# Swapping side chains in an antibody Fv against a TscA antitoxin

The starting design is an antibody Fv modelled against a TscA family antitoxin (type II toxin-antitoxin system) from Mammaliicoccus. Every structure and binding outcome here is computed, not measured.

Target sequence: MNGEERVILTEVVEILEAVVEDKRETYTLVTEFNGDKTFLKVDREKQLESSIEWAINHIEGNIDLGIKK

Starting design: VH: QVQLVQSGAEVKKPGSSVKVSCKASGGIFRAFAIGWVRQAPGQGLEWVGSVRPALGTANYARKFQGRVTITADKSSNIAYMELTSLRFEDTAVYYCARGNAVLNISTLTVKWTRMAVWGQGTTVTVSS VL: QSALTQPPSASGSPGQSVTISCTGTYNDVGDLEFVSWYQQHAGKVPKLMIFEDDERASGVPDRFSGSKSGNTASLTVSGLQAEDEADYYCSSVLDDNGIIVFGGGTKLTVL

Modelled complex:
């Protein structure tokens, strides 16, 4: 595992731990389309789901896993 | 239950350096950003910089770039702020505070904000 | 010379409402993001009151509310009580580098 891949995975772990530790009922998620930001209020279930999707997309967008379906 | 406990007061001469510590207890240390905020006597709050302990990356306010170093030791759960070339104007109370992540799920980026837990403050006096 | 401008003082009588503004000062300060408001009583550490523009921190009464439009944020304190007398600071996250800035502070006096 090279240093660049290690940084990406370290950040994924950081963010997943941060979301697990931040126990609230309402969260702000940011979405963006053509530079226009939307600030969504979501519950914890949606926050956790979105953080998992964030993590998957961050890994797949920056690391070639070589996985085929 | 989460606490930030800072090192004791310091008296320093102009031109010297100071290193303030901030020990975190409770929660997972690497899951937060640690920010540093100072307040000179009779003045407002001023952000100095912050560190993400997991990555070891730090960001600094432009005013302090080149004079400040903010670090974190994950093994001891201690963050540090070192300020060099001290001046009389650096006399202030220095606070550490803990920030939380906000996600942008479209650009896959993160910002750290919301300082809900603060240390008790460390008075640094620069006097000749 | 803060990048965020607040009025230096504000006042109201018990039971009234007061609004404190927080506005980007320089033309390269864009829209404010993730505005937080902190209360500081004399000699005490700052306390988070509002975060992410309009969310109340735990244990903060609902008479404290936040709002934001463009480069201006507002803290409204309704039903003023003597204990609300304190300094109030806004903060915003500037840009994608995670740079945080504080307003100059507003001393709120309850008459």
């Amino acid at each position: 595992m090279n240093g660049e891949e290690r940084v990406i995975l370290t950040e994924v772990v950081e963010i997943l731990e941060a979301v697990v530790e931040d126990k609230r009922e309402t969260y702000t998620l940011v979405t963006e389309f053509n530079g226009d930001k939307t600030f969504l209020k979501v519950d914890r279930e949606k926050q956790l789901e979105s953080s998992i999707e964030w993590a998957i997309n961050h890994i797949e967008g920056n690391i070639d896993l070589g996985i085929k379906k | 239950q989460v606490q930030l406990v800072q090192s004791g007061a310091e008296v320093k001469k102009p031109g010297s350096s100071v290193k303030v510590s901030c020990k975190a207890s409770g929660g997972i240390f690497r899951a937060f950003a640690i920010g540093w905020v100072r307040q000179a006597p009779g003045q407002g709050l001023e952000w100095v910089g912050s560190v993400r302990p997991a990555l070891g990356t730090a960001n600094y306010a432009r005013k302090f770039q080149g004079r400040v170093t903010i670090t974190a030791d994950k093994s001891s759960n201690i963050a540090y702020m070192e300020l060099t070339s001290l001046r009389f104007e650096d006399t202030a109370v220095y606070y550490c505070a803990r920030g939380n992540a906000v996600l942008n799920i479209s650009t896959l980026t993160v910002k750290w904000t919301r300082m809900a837990v603060w240390g008790q403050g460390t008075t640094v006096t620069v006097s000749s | 010379q803060s990048a965020l401008t607040q009025p230096p003082s504000a006042s109201g009588s018990p039971g009234q409402s007061v609004t404190i503004s927080c506005t980007g000062t320089y033309n390269d300060v864009g829209d404010l993001e993730f505005v937080s408001w902190y209360q500081q009583h004399a000699g005490k550490v700052p306390k988070l009151m509002i975060f992410e523009d309009d969310e109340r921190a735990s244990g903060v009464p609902d008479r404290f509310s936040g709002s934001k439009s463009g480069n201006t944020a507002s803290l409204t304190v309704s039903g003023l009580q003597a204990e609300d007398e304190a300094d109030y600071y806004c903060s915003s996250v500037l840009d994608d580098n995670g740079i945080i800035v504080f307003g100059g502070g507003t001393k709120l006096t309850v008459l």

Numbering is sequential along each chain. Binder residues are marked VH or VL, and unmarked ones belong to the target.

VH CDR-H1 and CDR-H2 lie along an acidic helix bearing E11, E14, E17 and E21. The long CDR-H3 touches I15, pairs backbone to backbone with a strand at V30, and reaches W54 on another helix. VL meets T28 and F39 and offers acidic side chains to R24, K37 and K41.

## 1. VH N100G

In CDR-H3, VH N100 only grazes the loop residue D22. The glycine mutant ranks better and becomes the parent.

Glycine makes no lasting contact, and VH R114 stops packing on R24, so the contacts don't explain the gain. Perhaps asparagine fits this part of the loop poorly.

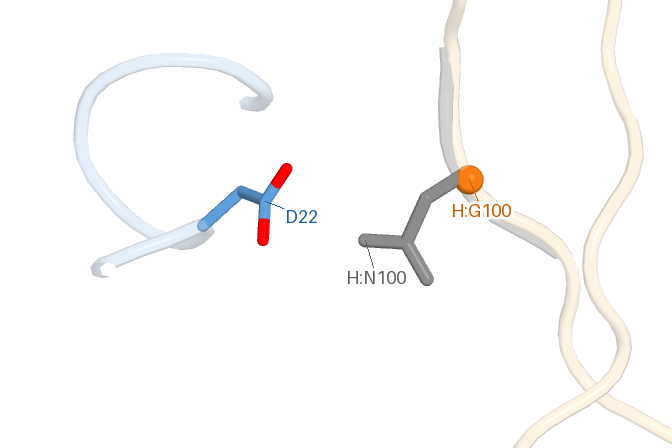
VH N100G near D22, with the old side chain gray, the new one orange and target residues blue, as in all the close-ups. Each close-up shows one of several predicted models, with close polar atoms joined by dashes; some don't hold up in repeat predictions, and the text doesn't count them.

## 2. VH S106N

VH S106, in CDR-H3, rests against T31 and E32 and hydrogen bonds to the E32 backbone. Asparagine comes out far behind in the prediction, so serine stays.

Those contacts all survive, and only distant ones shift. The cause is unclear, though a larger side chain may sit awkwardly so close to the strand.

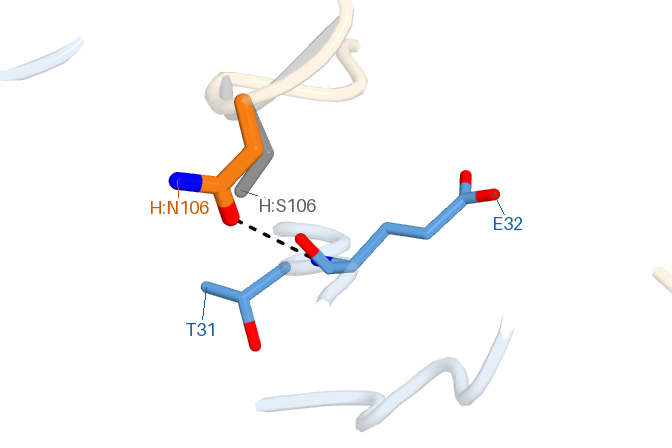
VH S106N beside T31 and E32.

## 3. VH F32H

The CDR-H1 ring of VH F32 lies against E21. With histidine the ranking is about the same, and the parent is kept.

Histidine still packs there and adds a hydrogen bond to E21. Either flat ring seems to serve, perhaps because the new bond only replaces one to water.

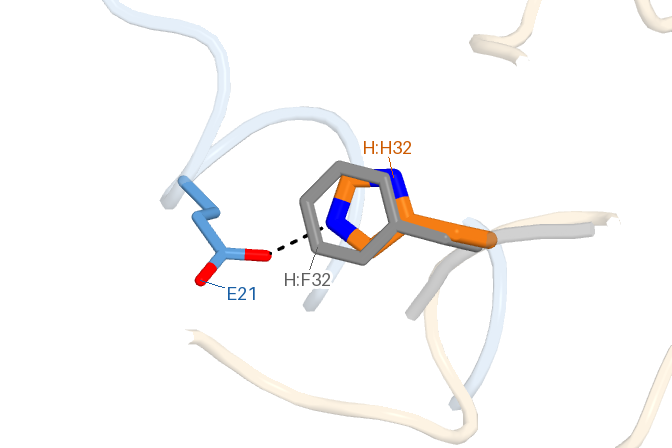
VH F32H next to E21.

## 4. VH N104I

VH N104 sits in the strand-pairing stretch of CDR-H3, touching V30 and hydrogen bonding to E32. This swap is predicted to diminish binding sharply and is dropped.

Isoleucine still touches V30 but cannot bond to E32. Next door, VH L103 loses its backbone bond to V30 and its contact with W54. The asparagine probably helps align this segment on the strand.

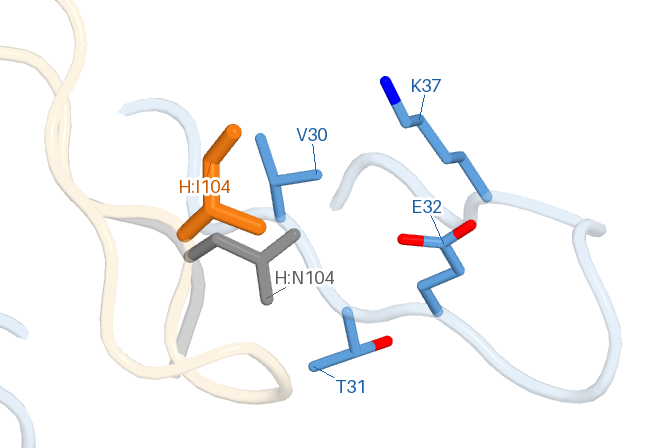
VH N104I with V30, T31, E32 and K37.

## 5. VH K111Y

VH K111, in CDR-H3, puts its positive charge close to K37. Tyrosine comes out ahead in the prediction and is carried forward.

The ring packs on V30 and K37. Nearby, VH V110 and VH L108 gain contacts with W54, and the latter also reaches H58. Trading repulsion for a broad packing surface likely helps the loop settle.

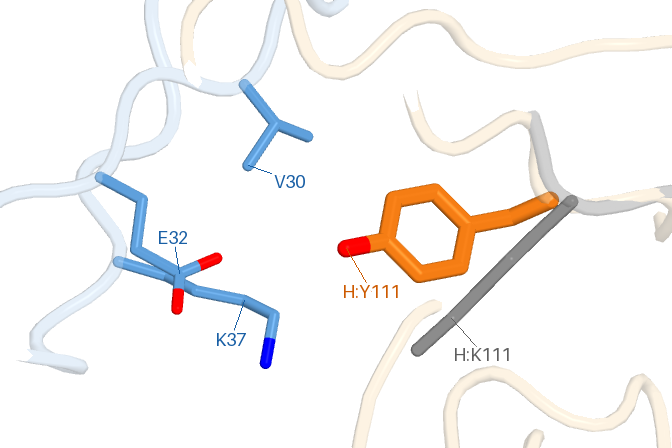
VH K111Y among V30, E32 and K37.

## 6. VH A101P and VH R114F

Within CDR-H3, VH A101 brushes I15, while VH R114 forms a salt bridge with D22 but also lies near the positive R24. The double mutant ranks worse, and neither swap is kept.

Proline packs on A18, whereas phenylalanine hardly reaches R24. Losing the D22 bridge may be the cost, but this mutant cannot separate the two swaps.

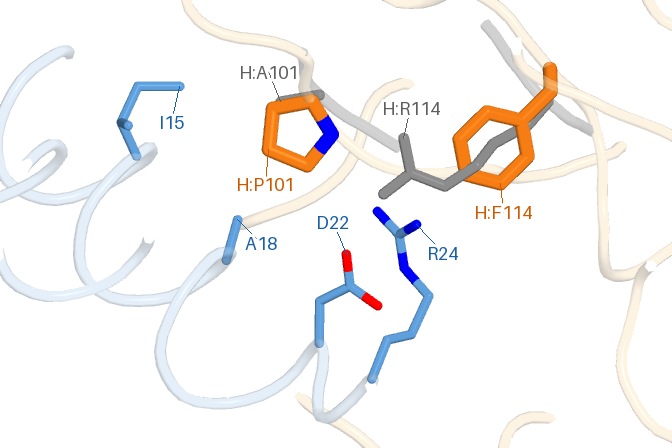
VH A101P and VH R114F with I15, A18, D22 and R24.

## 7. VH L103E and VH I105V

VH L103 nestles against I15, S51 and W54, and VH I105 against L29 and T31. Both CDR-H3 residues make backbone hydrogen bonds with V30. Together, the swaps rank far worse and are discarded.

The model no longer places the binder reliably, so new contacts can't be read. Glutamate is the likelier culprit on chemical grounds, since it would put a charge in a largely nonpolar pocket.

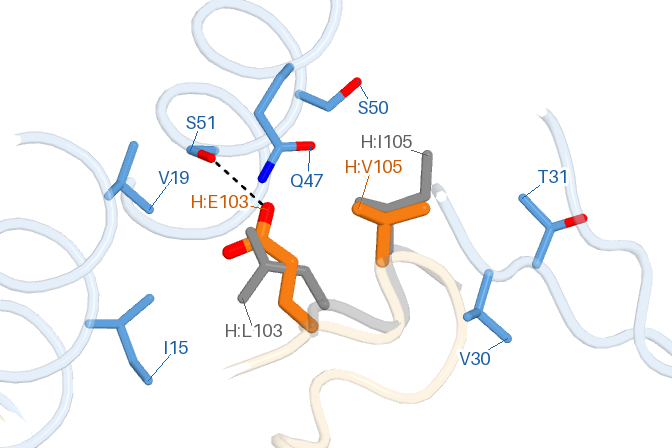
VH L103E and VH I105V with I15, V19, V30, T31, Q47, S50 and S51.

## 8. VL V29I

VL V29, in CDR-L1, has no consistent contact with the target. Isoleucine leaves the prediction essentially level, so the parent stands.

It doesn't reach the target either, and an extra methyl group away from the interface presumably matters little.

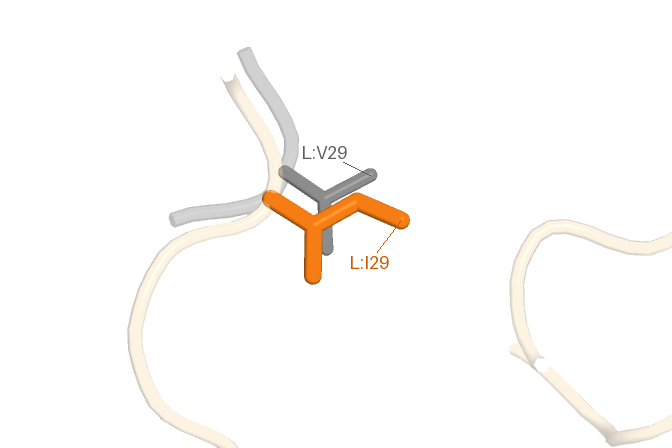
VL V29I, with no target residue close enough to draw.

## 9. VH L55H

From CDR-H2, VH L55 covers T10 and E11 on the acidic helix. Histidine is predicted to diminish binding, and leucine is retained.

The ring touches and hydrogen bonds to E11 but gives up T10, while VH W112 loses E14 and VH L108 loses H58. An exposed hydrogen bond apparently doesn't repay the lost packing.

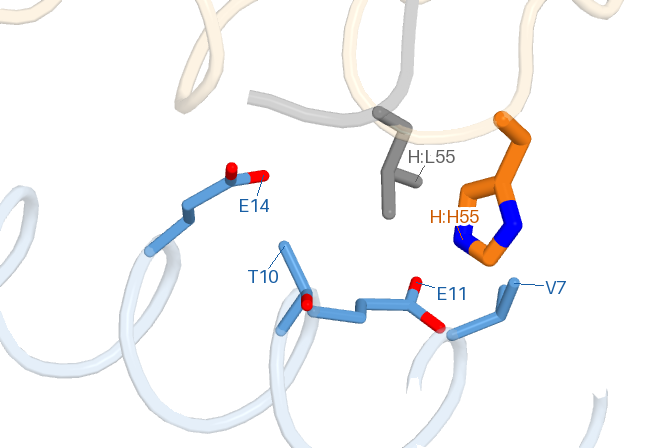
VH L55H with V7, T10, E11 and E14.

## 10. VH G100P and VH A101P

Near the start of CDR-H3, VH G100 has no stable target contact and VH A101 just skims I15. The pair of prolines is predicted to boost binding, giving a new parent.

VH P100 packs on D22 and VH P101 on I15 and A18. VH F32 also gains A18 and D22, although VH W112 loses I15 and VL E52 loses its salt bridge to R24. Prolines restrict the backbone, so they may hold the loop in a shape that suits the helix. Neither is tested alone, so the credit is shared.

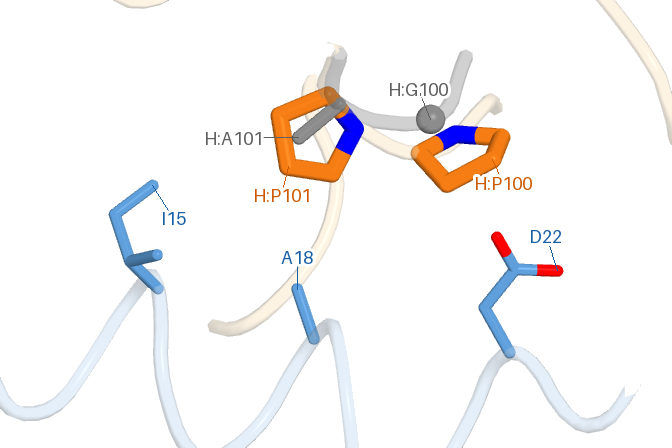
VH G100P and VH A101P with I15, A18 and D22.

## 11. VH N104E and VH V110W

In CDR-H3, VH N104 touches V30 and bonds to E32, while VH V110 lies against I15 and W54. This mutant falls far behind in the prediction and is set aside.

Glutamate gains a salt bridge to K37 but faces E32 with a like charge. Tryptophan extends to V19 and S51, while VH P101 and VH L103 both lose I15. Repulsion, crowding or both could be responsible.

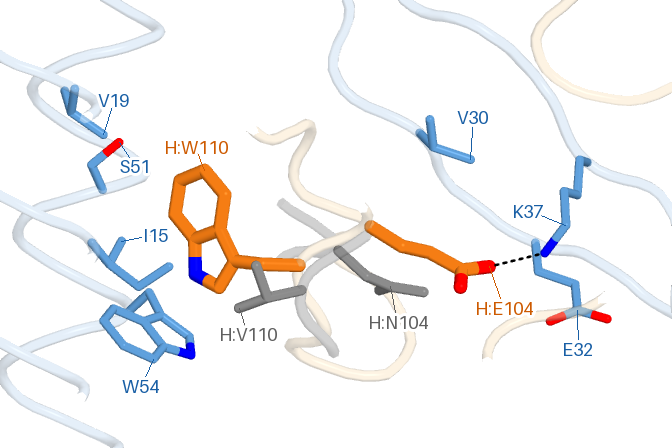
VH N104E and VH V110W with I15, V19, V30, E32, K37, S51 and W54.

## 12. VH F32L

In the current parent, VH F32 spans A18, E21 and D22. Leucine ranks worse and is not adopted.

It makes only glancing contact with A18, and E21 loses both a backbone hydrogen bond from VH I28 and a salt bridge with VH R98. Since histidine was tolerated earlier, ring shape seems to matter more than hydrophobicity.

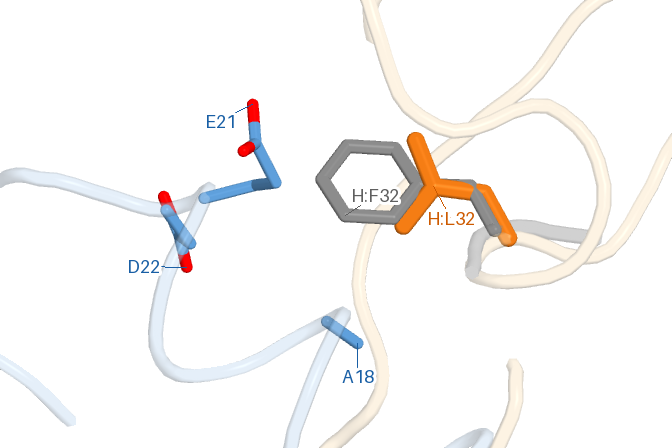
VH F32L near A18, E21 and D22.

## 13. VH R52I and VH Y111V

VH R52, in CDR-H2, forms salt bridges with E11 and E14, and VH Y111 leans on V30 and K37. The combination is predicted to diminish binding greatly, so the parent is unchanged.

Neither replacement holds a contact with the target. VH R30 picks up a bridge to E14, evidently too little to compensate. Charge pairing and ring packing vanish together, so their shares of the loss are unknown.

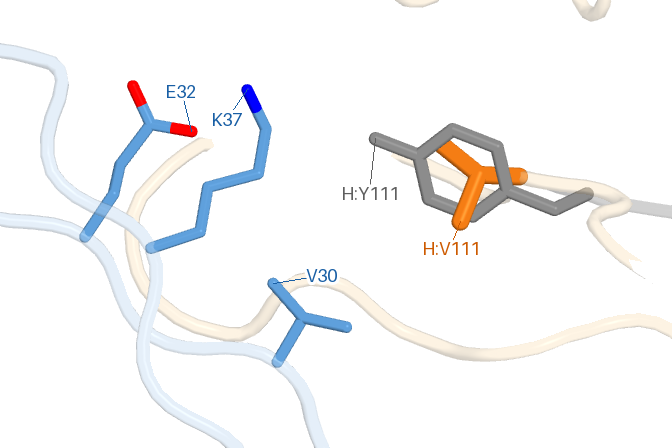
VH Y111V with V30, E32 and K37.

## 14. VH R98Y

At the base of CDR-H3, VH R98 makes a salt bridge with E21. Tyrosine comes out behind in the prediction, and arginine stays.

The tyrosine finds no steady partner. VH F32 trades E21 and D22 for E14, and VH I28 loses its bond to E21. The bridge probably also steadies CDR-H1 at this end of the helix.

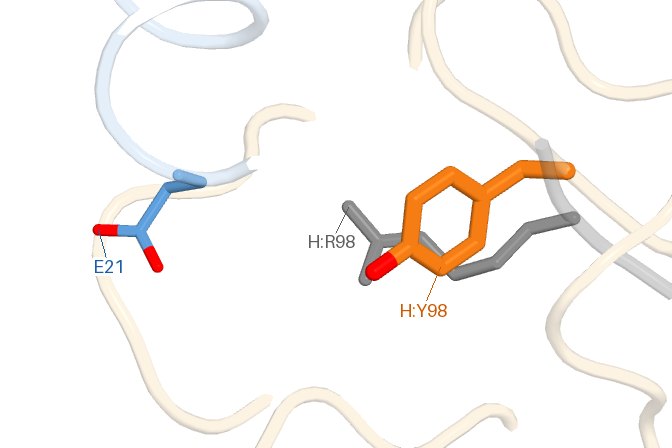
VH R98Y near E21.

## 15. VL D53M

VL D53, in CDR-L2, is barely within reach of F39. The methionine mutant ranks level with the parent and is not carried forward.

Methionine doesn't engage the target. VL D31 and VL E33 gain contact with F39 while the latter loses its K37 bridge, changes that may roughly cancel.

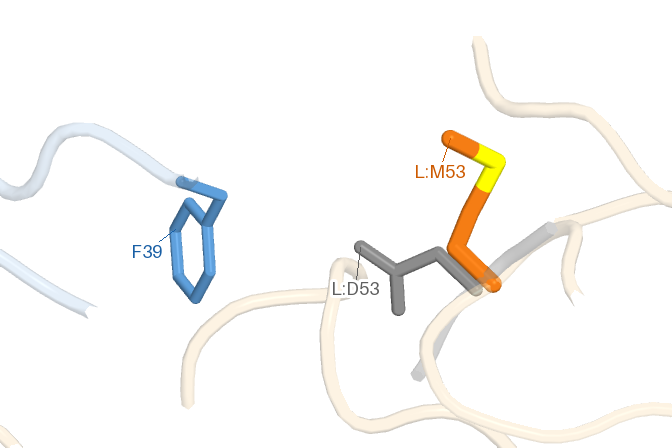
VL D53M near F39.

## 16. VH I105V and VH R114M

VH I105 packs on L29 and T31 and pairs with the V30 backbone. VH R114 now lies near R24 without its earlier D22 bridge. Predicted binding hardly changes, and the parent remains.

Valine keeps the backbone bond but loses the packing. Methionine makes no firm contact, and VL E52 regains its R24 bridge. Unless the swaps offset each other, backbone pairing is what counts at VH 105, which further implicates VH L103E in mutant 7.

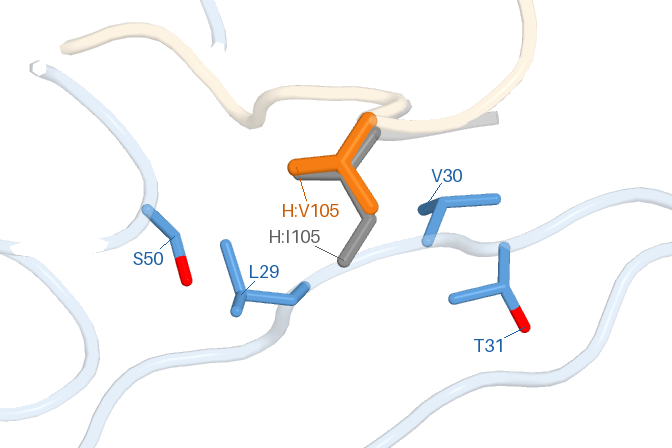
VH I105V with L29, V30, T31 and S50.

## 17. VL E52R

VL E52, in CDR-L2, packs against T28 and hydrogen bonds to it. Reversing its charge ranks far worse, so glutamate is kept.

Arginine preserves the T28 contacts and adds F39, but VH Y111 loses K37 and VH F32 loses D22. A positive charge is probably unwelcome on a face bordered by R24 and K41.

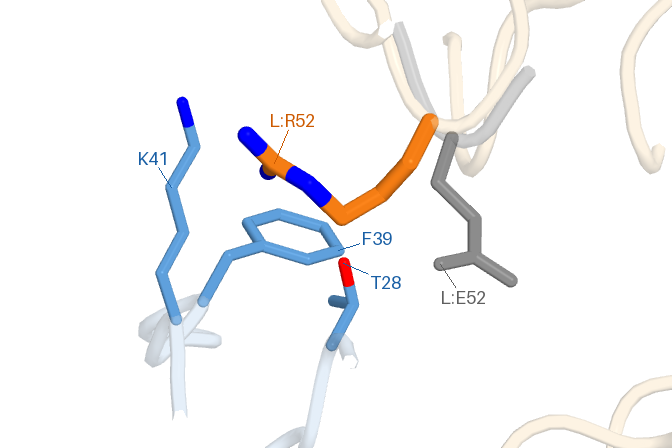
VL E52R with T28, F39 and K41.

## The best design and what the target wants

Mutant 10 is the best overall, carrying VH N100P, VH A101P and VH K111Y relative to the start. It ranks far better than the starting design, and its interface is predicted with confidence.

Final design: VH: QVQLVQSGAEVKKPGSSVKVSCKASGGIFRAFAIGWVRQAPGQGLEWVGSVRPALGTANYARKFQGRVTITADKSSNIAYMELTSLRFEDTAVYYCARGPPVLNISTLTVYWTRMAVWGQGTTVTVSS VL: QSALTQPPSASGSPGQSVTISCTGTYNDVGDLEFVSWYQQHAGKVPKLMIFEDDERASGVPDRFSGSKSGNTASLTVSGLQAEDEADYYCSSVLDDNGIIVFGGGTKLTVL

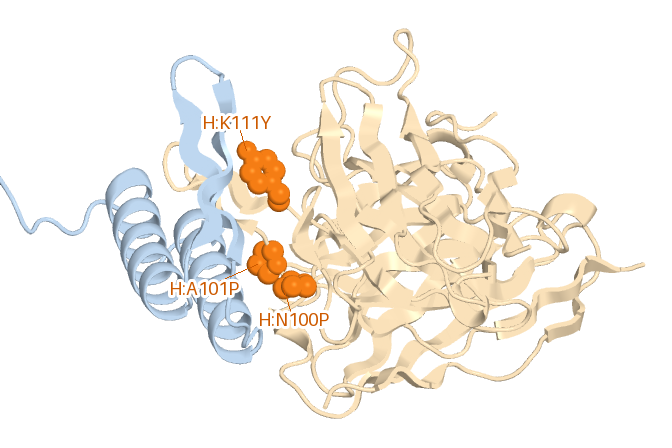
The final complex, with the target pale blue, the binder pale orange and side chains that differ from the start as orange spheres.

The predictions favor a CDR-H3 that pairs with the V30 backbone, with leucine at VH 103 against I15 and W54, asparagine at VH 104 bonding to E32, and serine at VH 106. They also favor prolines together at VH 100 and 101 against the helix, and tyrosine at VH 111 over V30 and K37.

Along the acidic helix, the preferred pattern is arginine at VH 98 for E21, a flat ring at VH 32, leucine at VH 55 and probably arginine at VH 52 for E11 and E14. VL does best staying acidic at position 52, toward the target's basic face. VL 29 and VL 53 tolerate the swaps tried.

The models argue against like charges facing each other, charge in the I15 and W54 pocket, and extra bulk at VH 106 or possibly VH 110. A new hydrogen bond or salt bridge is not enough to raise predicted binding when existing packing is lost along the way.